Mutations in a minibinder designed against ribonuclease HI

The target is ribonuclease HI from Bacillales: MTAGQVVHVYVDAACNGDPGTCGYGLFMKHPNGQIERKKELSQLTHIHEAEFTALYEGLKWAKRFGYHQGRFFTDSQLVYDAVNKGTVKRSRYKPFLHDILLVSADYTLFIVDWLPTRANKEADRLAKKSLL

The starting design is a 63-residue minibinder: NEADESPELREALEALRILEYLLVHLPGEMTPERLRRVRRHYRTVEAMIRAARARDARARARQ

The site spans the target's strand residues H8, R71 and L109 to I111, nearby loop residues such as V6 and T108, and helical N84 and K85. The binder's first helix faces H8, R71, I111 and N84, while its second lies along T108 to F110. All structures and binding effects described here come from computational prediction, not from measurement. Each trial is compared with the template, the best design up to that point.

Trial 1 combines M to V at position 30 with H to D at position 41, and predicted binding is improved. In the binder's loop, V30 touches target K85, where methionine had no stable contact, and neighbouring binder residues E29 and T31 gain a salt bridge and a backbone hydrogen bond to K85. On the second helix, D41 stays against target L109 and hydrogen-bonds to the backbone of F110, whereas histidine bonded to that of T108. Either mutation could be responsible, and both enter the template.

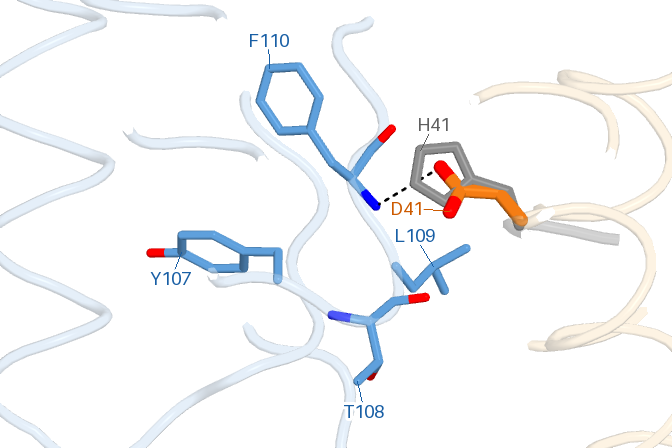
H41D beside target Y107 to F110, with the old side chain in gray, the new one in orange and target residues in blue. Here and below, any dashes link polar atoms that lie close in one sampled model; the text goes by what most predictions agree on, which may be fewer bonds.

Trial 2 changes R to E at position 34 and R to A at position 37. The variant underperforms severely in silico and cannot be placed reliably on the target. In the template, these second-helix arginines hydrogen-bond to the target, R34 to N84 and the V83 backbone, and R37 to the S104 and Y107 backbone. Neither replacement side chain can donate such bonds, a plausible cause, though their effects are not separated.

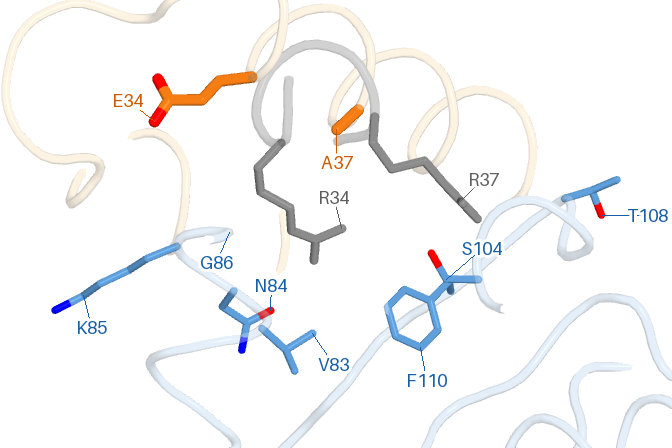
R34E and R37A laid onto the template's pose, near target V83 to G86, S104, T108 and F110.

In trial 3, E to Y at position 11 and L to I at position 19 give a weaker modelled interaction. Both sit on the first helix. I19 keeps leucine's contact with target I111. Y11 reaches target H30 and P31 but gives up the hydrogen bond to H8 and the salt bridge with R71. That loss is the likelier cause, although the paired mutations leave this uncertain.

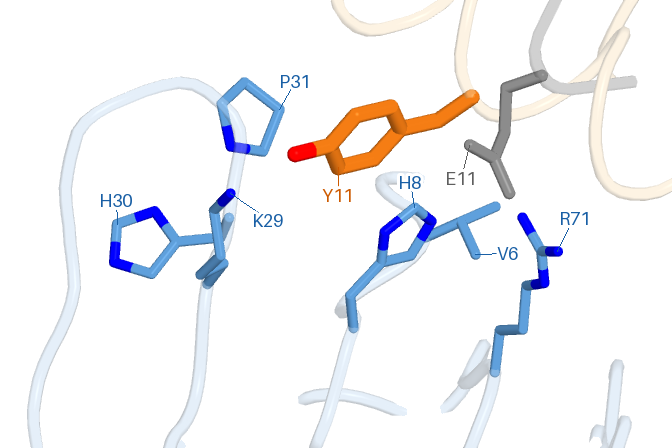
E11Y with target V6, H8, K29, H30, P31 and R71.

Trial 4 introduces A to M at position 15, which is expected to make a stronger binder. Alanine on this first-helix site only grazes target L109 and I111. Methionine rests against both and extends to V6 and R71, while binder E14 gains a salt bridge with R71. The long, flexible side chain probably fills a largely hydrophobic space that alanine leaves empty. M15 joins the template.

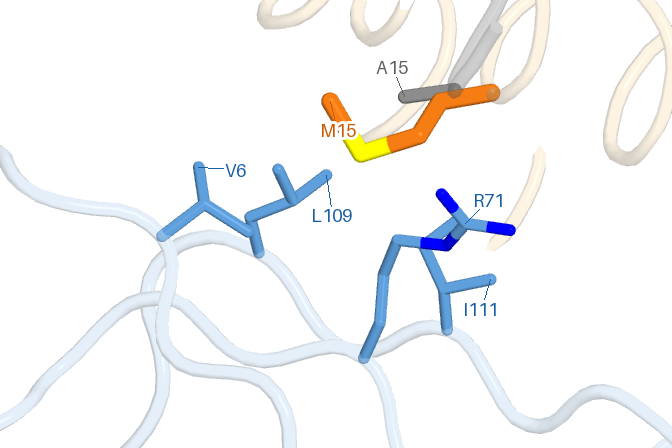
A15M among target V6, R71, L109 and I111.

Trial 5 tests R to M at position 34, and predicted binding is reduced. Methionine still lies against target K85 and G86 and reaches L101, but the hydrogen bonds to V83 and N84 disappear, as do the backbone bonds made by binder R37. Nonpolar contact seems a poor substitute for arginine's hydrogen bonding here.

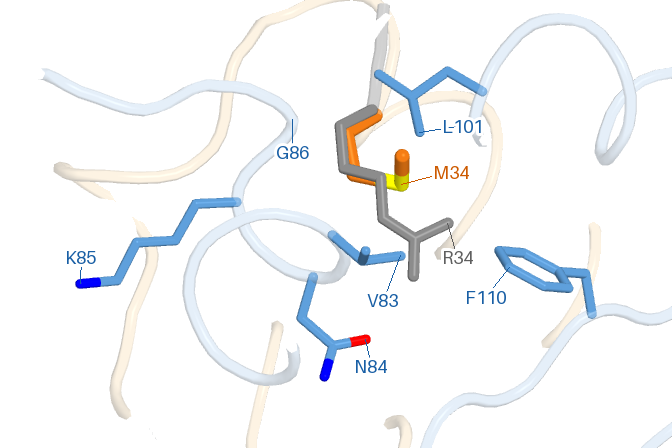
R34M near target V83 to G86, L101 and F110.

With E to L at position 11, trial 6 underperforms by a wide margin in silico. Leucine touches target V6 and H8 but can neither hydrogen-bond to H8 nor pair with R71, and binder M15 also loses contact with R71. This single mutation suggests that these polar target residues need an acidic partner.

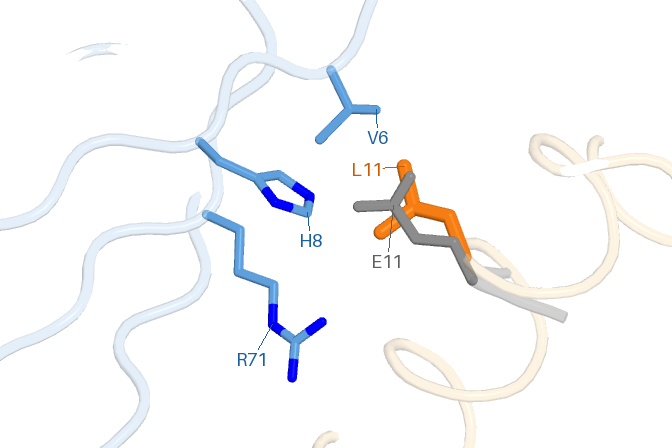
E11L facing target V6, H8 and R71.

In trial 7, L to Y at position 19 makes the modelled interaction much weaker. Tyrosine keeps the contact with target I111, adds one with L109 and hydrogen-bonds to the F110 backbone. These gains do not explain the result. The bulky ring may fit poorly against the strand, or burying its hydroxyl may be costly.

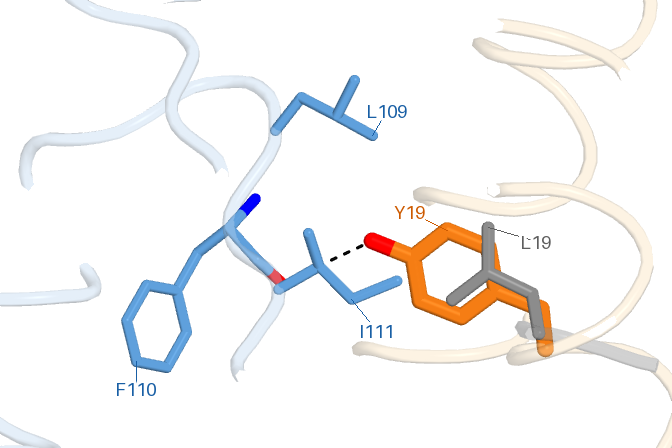
L19Y beside target L109, F110 and I111.

Trial 8 changes I to Y at position 18, also on the first helix, and the variant is expected to be a weaker binder. Isoleucine touches only target I111, whereas tyrosine also reaches Y80 and D113 and hydrogen-bonds to N84 and the V112 backbone. The contacts offer no clear reason for the decline, showing that a more extensive interface need not be favored.

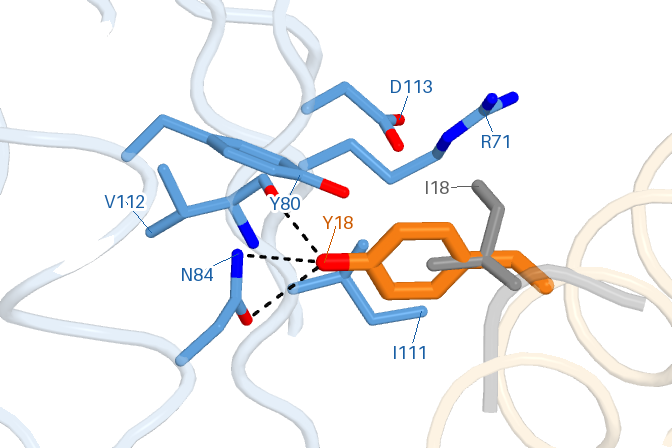
I18Y with target R71, Y80, N84 and I111 to D113.

Trial 9, E to R at position 14, leaves predicted binding essentially unchanged. Glutamate on the first helix forms a salt bridge with target R71 but sits near the like-charged D113. Arginine loses the bridge and has R71 as its own like-charged neighbour. With target charges of both signs nearby, neither residue appears to have an advantage, and the template keeps E14.

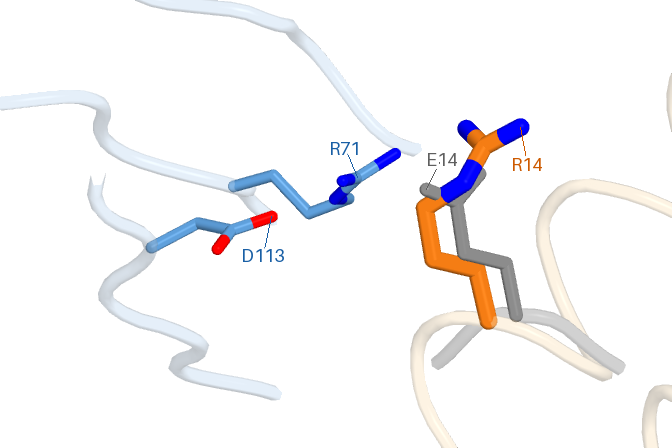
E14R near target R71 and D113.

Trial 10 pairs E to D at position 29 with D to I at position 41. Predicted binding is sharply reduced, and no dependable binding arrangement emerges. The shorter acid at the end of the first helix may struggle to reach target K85, and isoleucine cannot reproduce aspartate's hydrogen bond to the F110 backbone. Either mutation, or both, could be the cause.

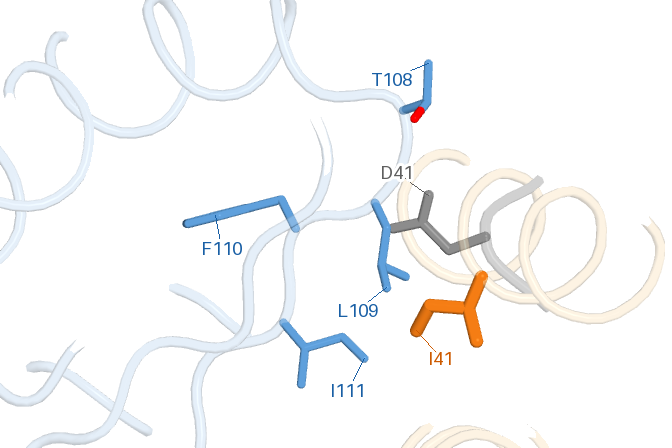
D41I beside target T108 to I111.

In trial 11, R to L at position 34 underperforms in silico. Leucine retains contact only with target K85 and makes no hydrogen bonds to V83 or N84. Binder R37 picks up the V83 backbone, but E11, I18 and E29 each lose contact with the target at some point. As with methionine, a nonpolar side chain apparently cannot anchor this part of the interface.

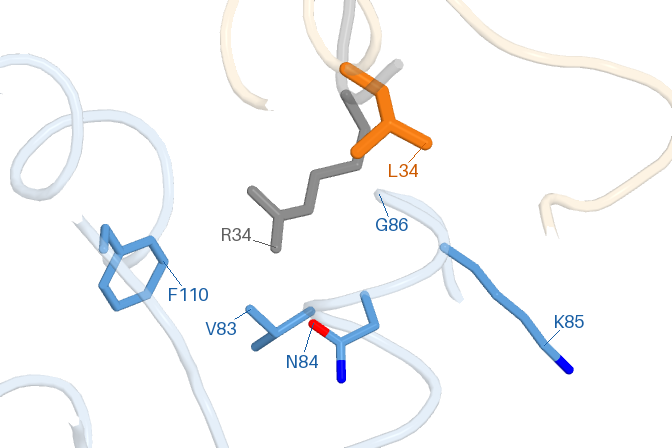
R34L near target V83 to G86 and F110.

Trial 12 brings V to I at position 30 and R to K at position 37, and the modelled interaction is about as strong as before. I30 touches target K85 just as valine does. K37 keeps the hydrogen bond to the Y107 backbone but not to S104, and binder R34 gains contact with F110. Both mutations preserve side-chain character, which probably explains why the pair is tolerated. Neither is carried forward.

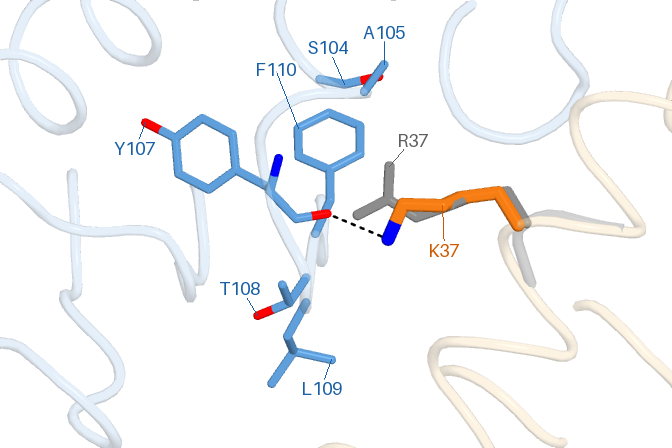
R37K with target S104, A105 and Y107 to F110.

Trial 13 substitutes D to P at position 41, giving what is expected to be a far weaker binder. Proline still touches target L109, but the bond to F110 is gone and the binder shifts, losing contacts with H8, I111 and K85. Proline lacks the backbone NH that a helix uses for hydrogen bonding, so distortion of the second helix is a likely contributor.

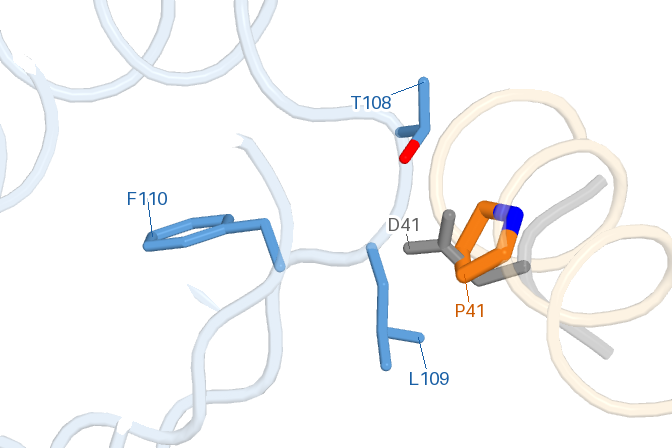
D41P beside target T108, L109 and F110.

In trial 14, E to D at position 11 outperforms the template in silico. Aspartate preserves the hydrogen bond to target H8 and the salt bridge with R71, though it no longer lies closely against R71. The contacts do not explain the gain, but a shorter, less flexible acid may hold the same partners at lower cost. D11 is carried forward.

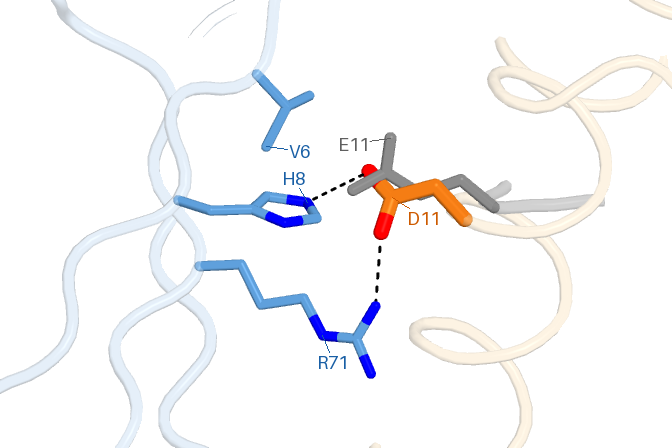
E11D facing target V6, H8 and R71.

Trial 15 makes D to M at position 41, and predicted binding is reduced. In the current template, aspartate touches target L109 without its earlier bond to F110. Methionine spreads across L109, F110 and I111, so lost contact is not the explanation. A small polar residue may simply suit this position near the strand backbone better.

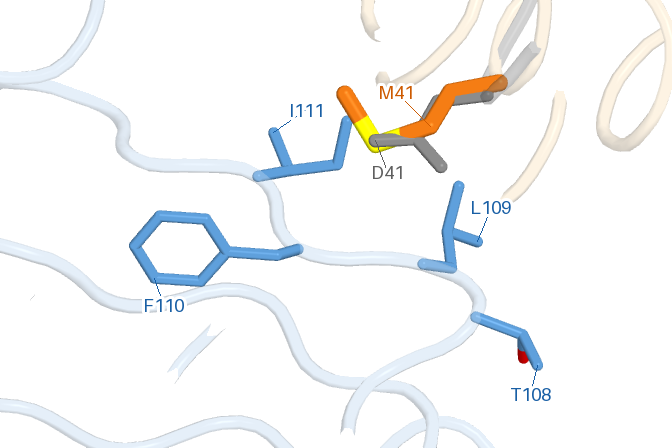
D41M against target T108 to I111.

In trial 16, D to A at position 11, the modelled interaction gets weaker. Alanine only brushes target R71, losing the salt bridge and the hydrogen bond to H8. Together with the leucine and tyrosine variants, this suggests that aspartate's benefit depends on its carboxylate and not on small size alone.

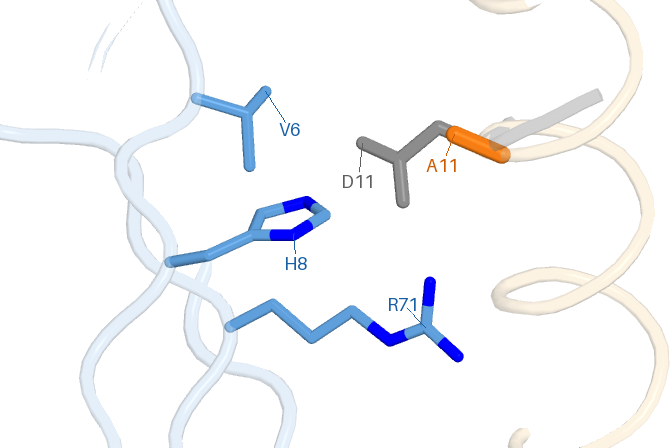
D11A near target V6, H8 and R71.

The best design overall comes from trial 14 and carries E11D, A15M, M30V and H41D. Its interface is predicted with confidence, and it is expected to be a much stronger binder than the starting design.

Its sequence is: NEADESPELRDALEMLRILEYLLVHLPGEVTPERLRRVRRDYRTVEAMIRAARARDARARARQ

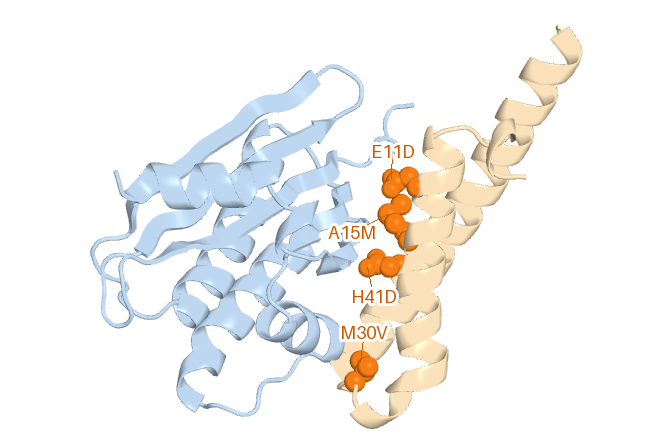
The final complex, with the target in pale blue, the binder in pale orange and side chains that differ from the start as orange spheres.

For this target, the predictions favor a hydrophobic centre with polar anchors around it. Binder position 15 does better with methionine than alanine over target V6, L109 and I111, alongside aliphatic residues at 18 and 19. Position 11 needs an acid for target H8 and R71, preferably aspartate, and position 34 favors arginine for N84 and the V83 backbone. Aspartate is the preferred residue at 41, although it was introduced only together with V30. Binder residues 29 to 31 hold target K85, and a basic residue at 37 bonds to the backbone around Y107. Position 14 accepts either charge, and I30 with K37 is tolerated. The predictions argue against tyrosine at 18 or 19, nonpolar residues at 11 or 34, removing the arginines at 34 and 37 together, and proline or larger hydrophobic residues at 41.